Designing a minibinder for transmembrane protein 267

The target is transmembrane protein 267 from Cyprininae, a group of carps, or possibly one domain of it. The site considered here is mostly helical, with some adjoining loops, and mixes aromatic, polar and charged side chains.

Target sequence: MRGFYSKLDSSSPLNLAVETEKAQALLQTFSTASLLASAGLGAFCFLADHFLTLPFIQHHLWLRAVLDNAVHGIIGLWSWAIIIGLRKKSDFYEVVLAGFLASIIDLDHFYTAGSLSLKAAVNLSHRPPLHCSTLIPALCFSLRLLMWACQLKDSWCSLPWMLFISLASHHIRDGVRHGLWVCPFGNTAPISYWLYVTITATLPHLCSVLMYLTGTRDMISTKHGVAIDV

Starting binder, 89 residues: NKKKKKKFEKFAKKKFEKYVKYYGPYYLFPGGGLGMKLYMQDIFFDFYYDDYYDDDDDDDDDDEELLEFFQEIFEEFKQQLLQYLQQLQ

In silico complex, binder last:
């Protein structure tokens, strides 16, 4: 037994441990709790958008802008919570950051308007630069390279993924009204509402799978002292 | 006032025809009514603030009347869409 595991199975027991951890991480994104959180996110999208259609909200410029932006922030926060799970105190700081990133995307309206006036920011003749969906991979990749160049610790290895989920969720929700701006090819047609809710609810799970496949989860596991086979 | 309503109706009709062309069948899917309402309210918002910059705002009561008119136009377009979808069946 020992000789078999020492030679062929030293890789096999470690490979089994790695595959078990990878399978466990993947199973966690499909757990009952994660699926219920995803269903809750879909319900939140529907209820929040229904609430935003109320006349007293639609009549008030400030109220409409603030509440619409808050919905983006909550979706980003909720999406990241599904991805990482709320197990540690530091996880709460991460979800707050994700919500903040999803909300600050709209600051490009003021940049494009060249004014701090909310009236100018909402009445733009063209879409602001952070609303170009082509920039999602560009910004996420640039952040990854910057982190590598600045030699930031691997504890921040999830930050490009957090930026991705925040940007993607924001763009998908905006796509219901405007379509996706894919520079330089132009805008897509507006996406259907059910497609928006479906994509928003499933995107965190896709992101978790992609983090698993790219080895980001392996790097996190290594940091927590879990031995992962070469 | 009547001038504003006619401008809005012309503007909204163009946007509604684009919506029906690309998304008419999706109205029957879950949330399709909410999606159409969000799209049409965005049209009202764009028109309201474009018109606001063009005119001096002499009367805030005109804004409430225009909002009510928008809701009437929205319901008219909703009925036209439903009739169109019935004809496709």
């Amino acid at each position: 037994m020992r000789g078999f595991y020492s030679k062929l199975d030293s890789s096999s027991p470690l490979n089994l441990a790695v595959e078990t951890e990878k399978a466990q991480a993947l199973l966690q994104t499909f757990s009952t709790a994660s699926l219920l959180a995803s269903a809750g996110l879909g319900a939140f999208c529907f209820l929040a958008d229904h609430f935003l259609t109320l006349p007293f909200i639609q009549h008030h410029l400030w109220l409409r802008a603030v509440l619409d932006n808050a919905v983006h922030g909550i979706i980003g926060l909720w999406s990241w919570a599904i991805i990482i799970g709320l197990r540690k105190k530091s996880d709460f700081y991460e979800v707050v950051l994700a919500g903040f990133l999803a909300s600050i995307i709209d600051l490009d309206h003021f940049y494009t308007a060249g004014s701090l006036s909310l009236k100018a920011a909402v009445n733009l003749s063209h879409r602001p630069p952070l609303h170009c969906s082509t920039l999602i991979p560009a910004l996420c990749f640039s952040l990854r390279l910057l982190m590598w160049a600045c030699q930031l610790k691997d504890s921040w290895c999830s930050l490009p993924w957090m930026l991705f989920i925040s940007l993607a969720s924001h763009h998908i929700r905006d796509g219901v009204r405007h379509g996706l701006w894919v520079c330089p090819f132009g805008n897509t047609a507006p996406i259907s509402y059910w497609l928006y809710v479906t994509i928003t609810a499933t995107l965190p799970h896709l992101c978790s799978v992609l983090m698993y496949l790219t080895g980001t989860r392996d790097m996190i596991s290594t940091k927590h002292g879990v031995a992962i086979d070469v | 006032n009547k001038k504003k309503k006619k401008k809005f109706e012309k503007f909204a009709k163009k946007k509604f025809e684009k919506y029906v062309k690309y998304y008419g069948p999706y109205y029957l899917f879950p949330g399709g009514g909410l999606g159409m309402k969000l799209y049409m309210q965005d049209i009202f918002f764009d028109f309201y603030y474009d018109d606001y910059y063009d005119d001096d705002d002499d009367d805030d009561d005109d804004d409430e009347e225009l909002l009510e008119f928008f809701q009437e136009i929205f319901e008219e377009f909703k009925q036209q869409l439903l009739q169109y979808l019935q004809q496709l069946q």

All structures and effects on binding here are computed, not measured, and may be mistaken. Each candidate carries swaps in the binder and is compared with the parent, the best design so far. The first parent is the starting binder, which has no reliable placement on the target.

Q: What does Y26S+D63E+Q80K do, with one swap in the binder's first helix and two in its third?

A: Predicted binding stays about the same. The candidate has no reliable placement either, so there are no contacts to interpret, and the parent stays.

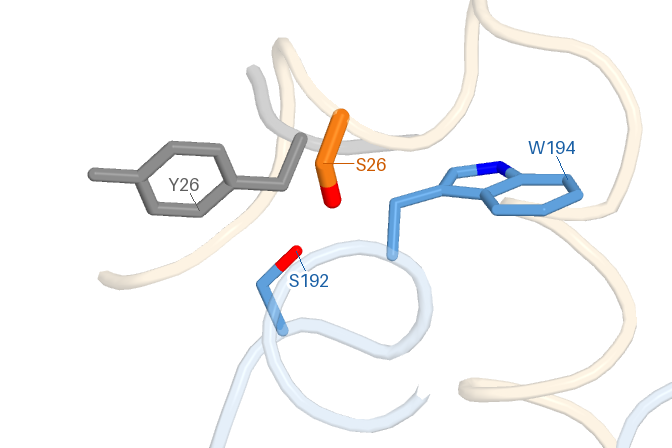
Y26S near the target's Ser192 and Trp194, with the old side chain gray, the new one orange and target residues blue. In every panel, a dashed line is a polar contact in that particular model; the text follows the consensus of the predictions, so the two can differ.

Q: How about Y22I+K37A+D42T, which removes a ring from the first helix and two charges from the second?

A: It is predicted to weaken binding and is dropped. With neither design settled on the target, contacts cannot say why.

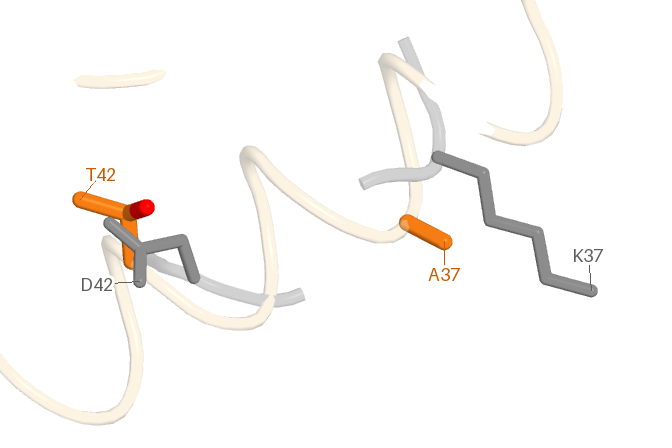
D42T and K37A, with the old binder laid onto the new pose and no target residue close enough to draw.

Q: What follows from G31M+L34S+Y49M, in the loop before the second helix and in that helix itself?

A: This candidate is predicted to bind more weakly and is also discarded. Its position remains uncertain, and no single swap can be blamed.

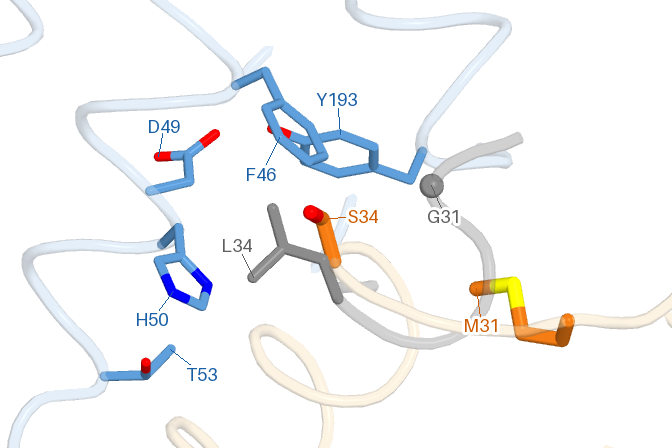
L34S and G31M beside the target's Phe46, Asp49, His50 and Tyr193.

Q: What about F45H+D50K+D56E, in the second helix and the loop after it?

A: It is predicted to strengthen binding and becomes the parent, now with a defined pose. Binder His45 hydrogen-bonds to the target's Gln58, including its backbone, and lies against Arg64. Binder Lys50 only grazes the target's Asn123, while Glu56 makes no lasting contact. Histidine offers polar bonds that phenylalanine cannot, making it the likeliest contributor, though the swaps are not tested separately.

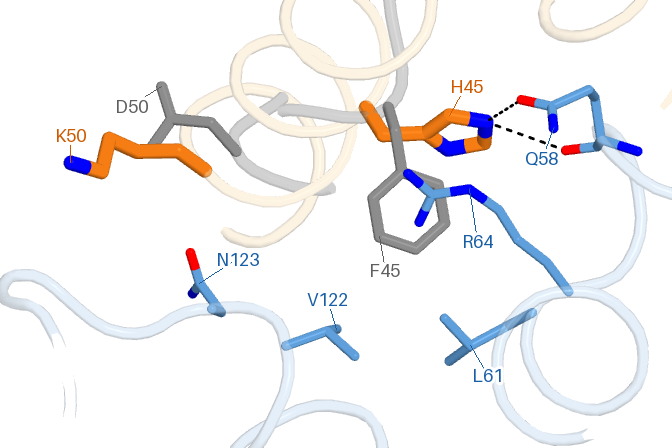
F45H and D50K with the target's Gln58, Arg64 and Asn123.

Q: Binder Leu34, in the second helix, rests against the target's Phe46, Asp49, His50 and Tyr193. What does L34I do?

A: It is predicted to weaken binding greatly, and the pose is lost. Isoleucine is just as greasy but branches closer to the backbone, so this patch probably depends on leucine's shape. Leucine stays.

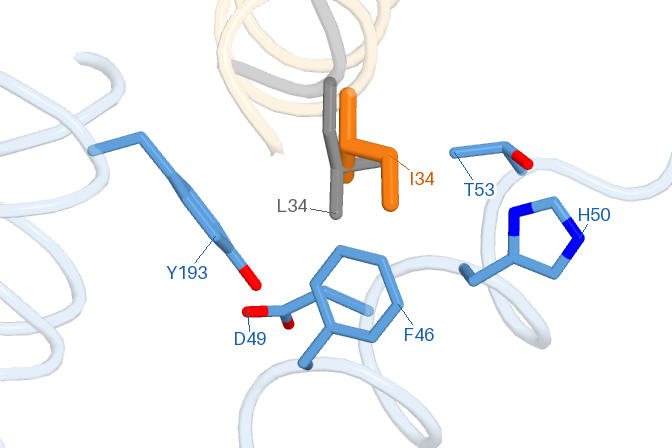
L34I among the target's Phe46, Asp49, His50 and Tyr193.

Q: The binder's loop residue Tyr53 leans on the target's Lys119. How does Y53E fare?

A: Predicted binding hardly changes, and the parent stays. Despite its opposite charge, the glutamate forms no lasting contact with the lysine. The ring's contact appears dispensable.

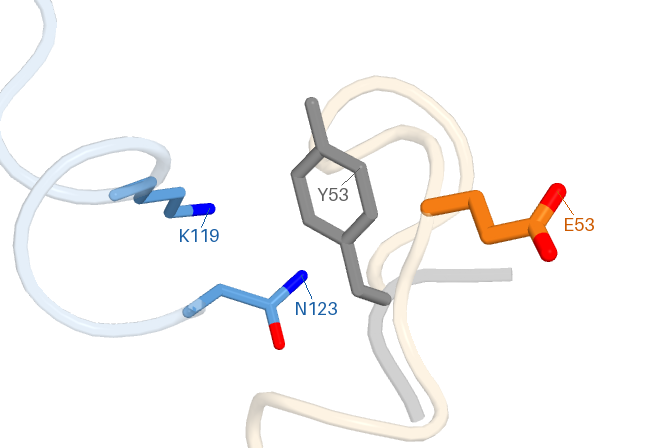
Y53E near the target's Lys119 and Asn123.

Q: Binder Tyr23 covers the target's loop from Ala189 to Ser192 and hydrogen-bonds to the backbone of Pro190. Binder Phe29 meets the target's Trp194, and binder Leu38 meets its Asp49, Thr53, Arg177 and Tyr193. What comes of Y23F+F29M+L38F?

A: The candidate is predicted to bind far more weakly, loses its pose and is dropped. A ring at position 38 might crowd the interface, or position 29 might need its own ring, but the effects cannot be separated.

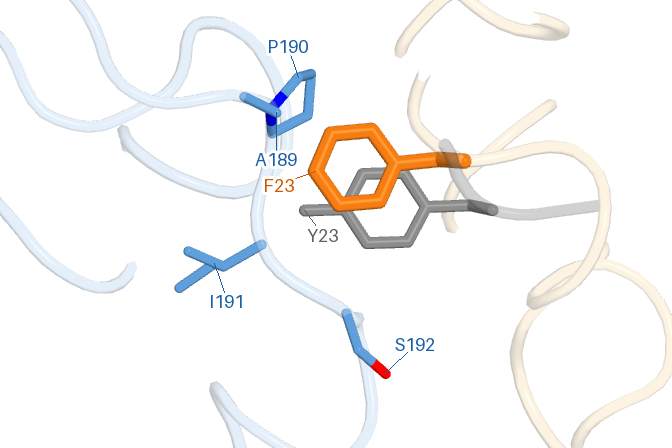
Y23F beside the target's Ala189, Pro190, Ile191 and Ser192.

Q: Returning to binder Tyr53 and its contact with the target's Lys119, what does Y53N do?

A: Predicted binding is much the same, so the parent remains. Asparagine finds no steady partner, and binder Leu38 loses touch with the target's Arg177. Position 53 again seems to matter little.

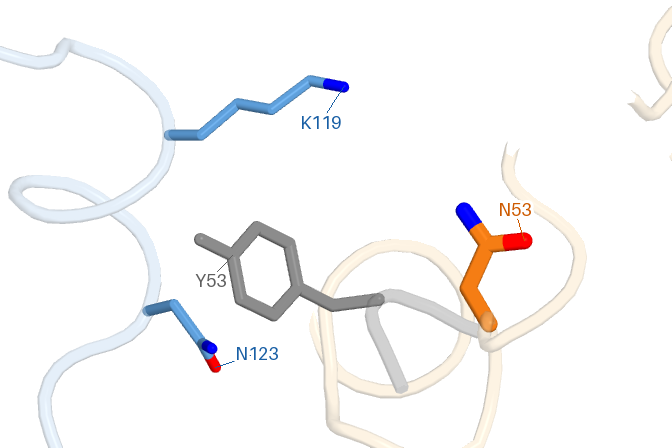
Y53N near the target's Lys119 and Asn123.

Q: What happens with Y23M alone, replacing the first-helix tyrosine that bonds to the target's Pro190 backbone?

A: It is predicted to bind more tightly and becomes the parent. Methionine gives up the hydrogen bond but still touches the target's Pro190 and Ser192. Binder Tyr19, Tyr26 and Pro30 now reach the target's Pro190, Ser192 and Trp194, respectively. A slimmer, flexible side chain probably lets its neighbors settle closer.

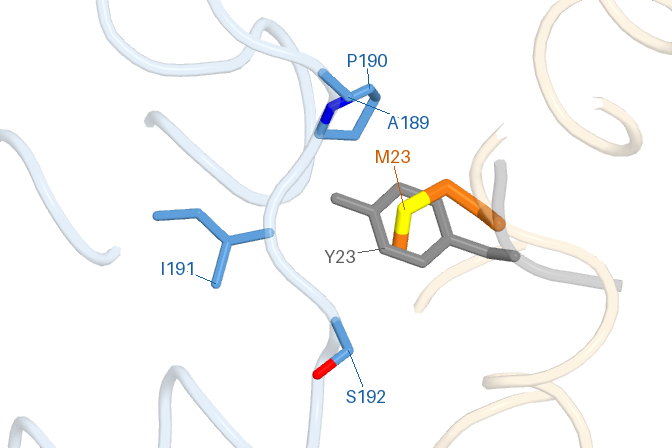
Y23M along the target's loop from Ala189 to Ser192.

Q: Binder Tyr19 rests on the target's Pro190. In the third helix, Glu64 brushes the target's His59 and Leu67 lies against it. What does Y19D+E64K+L67M do?

A: Binding is predicted to weaken sharply, with no dependable pose, and the candidate is dropped. Trading a ring for a charge beside the nonpolar proline is a plausible cause, though it is not isolated.

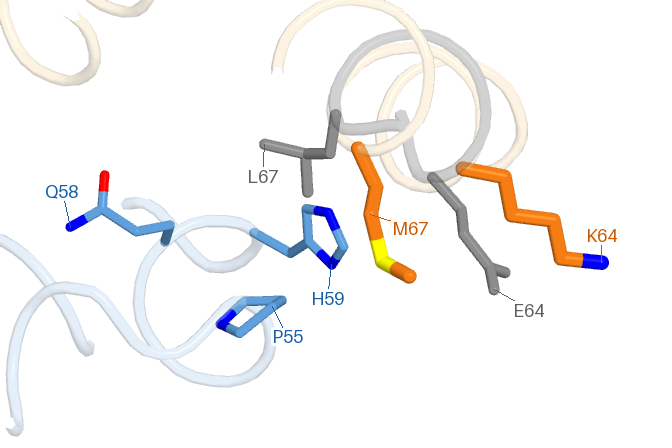
L67M and E64K near the target's Pro55, Gln58 and His59.

Q: The binder's loop residue Gly31 just skims the target's Phe46 and Tyr193. How does G31W fare?

A: It is predicted to bind more weakly, so glycine stays. Tryptophan does press against both rings, and binder Met23 gains the target's Ile191, so contacts do not explain the loss. The loop may need glycine's backbone freedom.

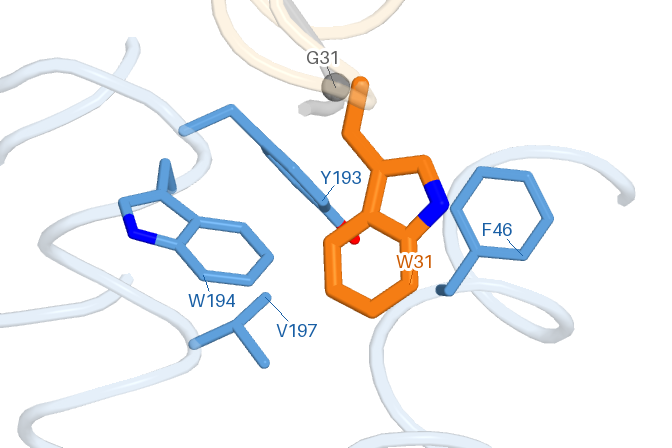
G31W beside the target's Phe46, Tyr193 and Trp194.

Q: Binder Asp42, in the second helix, forms a salt bridge with the target's Arg64, touches Arg177 and hydrogen-bonds to His178. What does D42E do?

A: Predicted binding is essentially unchanged, and aspartate stays. Glutamate keeps these interactions and also lies against the target's His178. This basic patch seems to accept either length of acid.

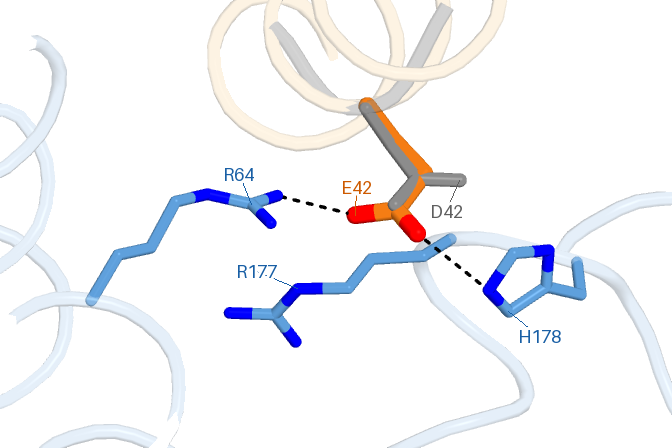
D42E with the target's Arg64, Arg177 and His178.

Q: The binder's loop residue Pro30 sits against the target's Trp194. What follows from P30S?

A: The swap is predicted to weaken binding and is not kept. Serine only grazes the target's Tyr193 and Trp194. Binder Met23, Tyr26 and Phe29 lose their contacts with the target's Pro190, Ser192 and Trp194, respectively, although binder Leu67 gains Pro55. Proline's rigidity probably holds this stretch in place.

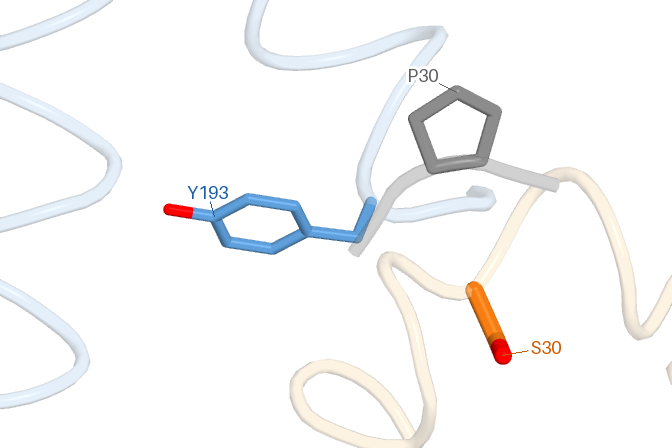
P30S near the target's Tyr193, with the old binder laid onto the new pose.

Q: Binder Tyr39, in the second helix, contacts the target's Arg177 and Pro190. What about Y39L?

A: Far weaker binding is predicted, and the pose becomes uncertain, so tyrosine stays. A flat aromatic ring suits both arginine and proline, and leucine probably cannot span the two.

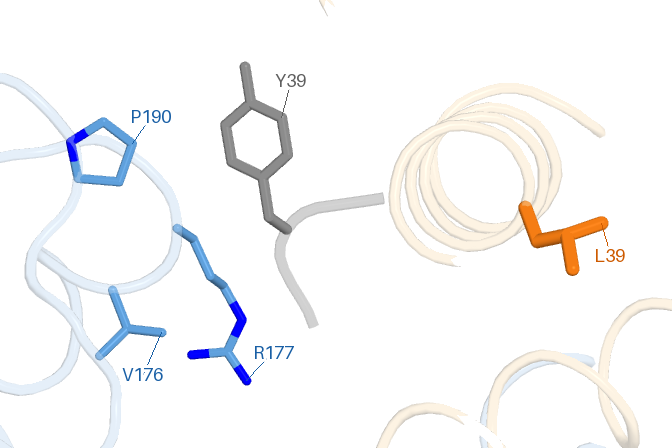
Y39L laid onto the parent's pose, near the target's Val176, Arg177 and Pro190.

Q: Binder Lys50, in the second helix, lightly touches the target's Asn123. What does K50S do?

A: There is no clear change in predicted binding, and the parent stays. Serine makes the same faint contact, suggesting that the positive charge contributes little.

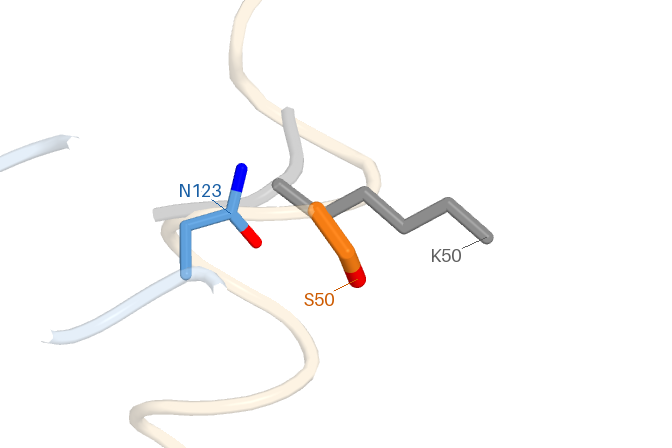
K50S near the target's Asn123.

Q: Binder Asp63, in the third helix, only brushes the target's His59. How does D63F fare?

A: It is predicted to strengthen binding and is carried forward. Phenylalanine lies against the target's Gln58 and His59. Binder Gln41 gains a hydrogen bond to Gln58, while binder His45 loses one to the target's Arg64. The ring likely covers a surface that the short acid left exposed.

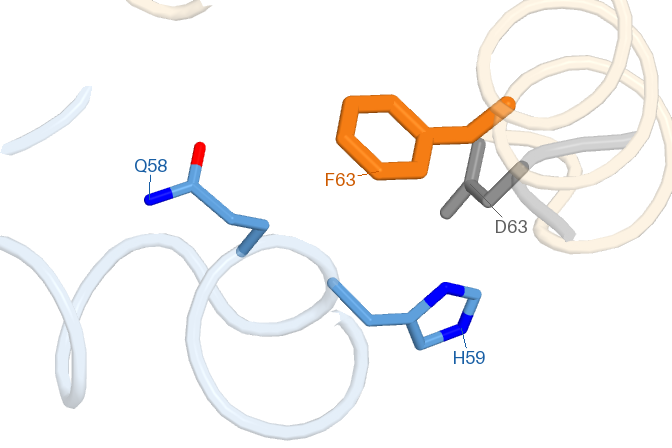
D63F with the target's Gln58 and His59.

Q: In this parent, binder Glu64 rests on the target's His59, binder Leu67 grazes its Pro55, and the loop residue Asp55 has no lasting partner. What does D55E+E64K+L67Y do?

A: The candidate is predicted to bind more tightly and becomes the parent. Binder Tyr67 lies against the target's Gln58 and His59, binder Lys64 keeps the His59 contact, and Glu55 has no steady partner. The added ring is a plausible reason, but the gain belongs to the set. E64K also appeared alongside Y19D, so it seems unlikely to explain that earlier loss alone.

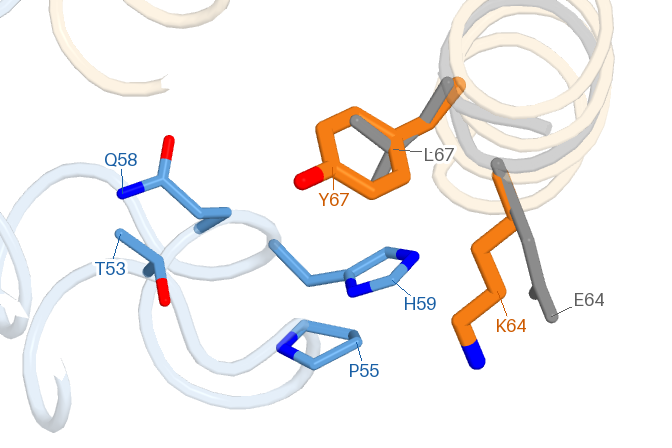
L67Y and E64K near the target's Pro55, Gln58 and His59.

That candidate is the best overall, carrying Y23M+F45H+D50K+D55E+D56E+D63F+E64K+L67Y. It is predicted to bind far more tightly than the start, with a confidently modelled interface.

Final binder: NKKKKKKFEKFAKKKFEKYVKYMGPYYLFPGGGLGMKLYMQDIFHDFYYKDYYDEEDDDDDDFKELYEFFQEIFEEFKQQLLQYLQQLQ

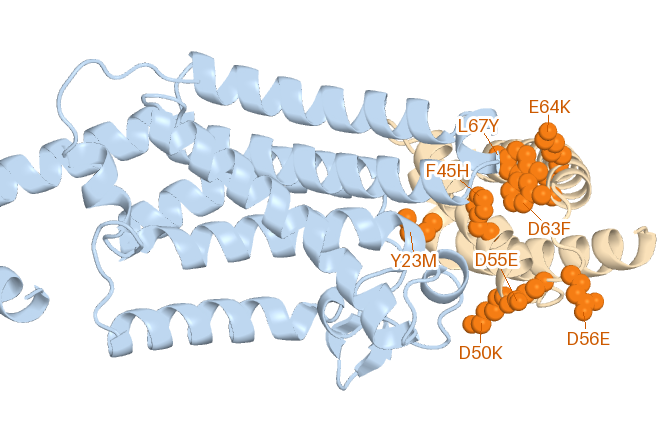
The final complex, with the target pale blue, the binder pale orange and side chains that differ from the start as orange spheres.

The predictions favor a binder whose second helix carries the interface. They favor leucine at 34 against the target's Phe46 to His50 stretch and Tyr193, and tyrosine at 39 across the target's Arg177 and Pro190. Either acid at binder position 42 suits the target's Arg64 and His178, while binder Gln41 and His45 supply hydrogen bonds to the target's Gln58.

On one flank, the predictions favor flexible methionine at 23, proline at 30 and glycine at 31, beside the target's Pro190 to Trp194 stretch. On the other, they favor an aromatic ring at 63, and probably at 67, over the target's Gln58 and His59. Binder positions 50 and 53 appear tolerant. The changes they disfavor are isoleucine at 34, leucine at 39, serine at 30 and tryptophan at 31, even though that large ring adds contact.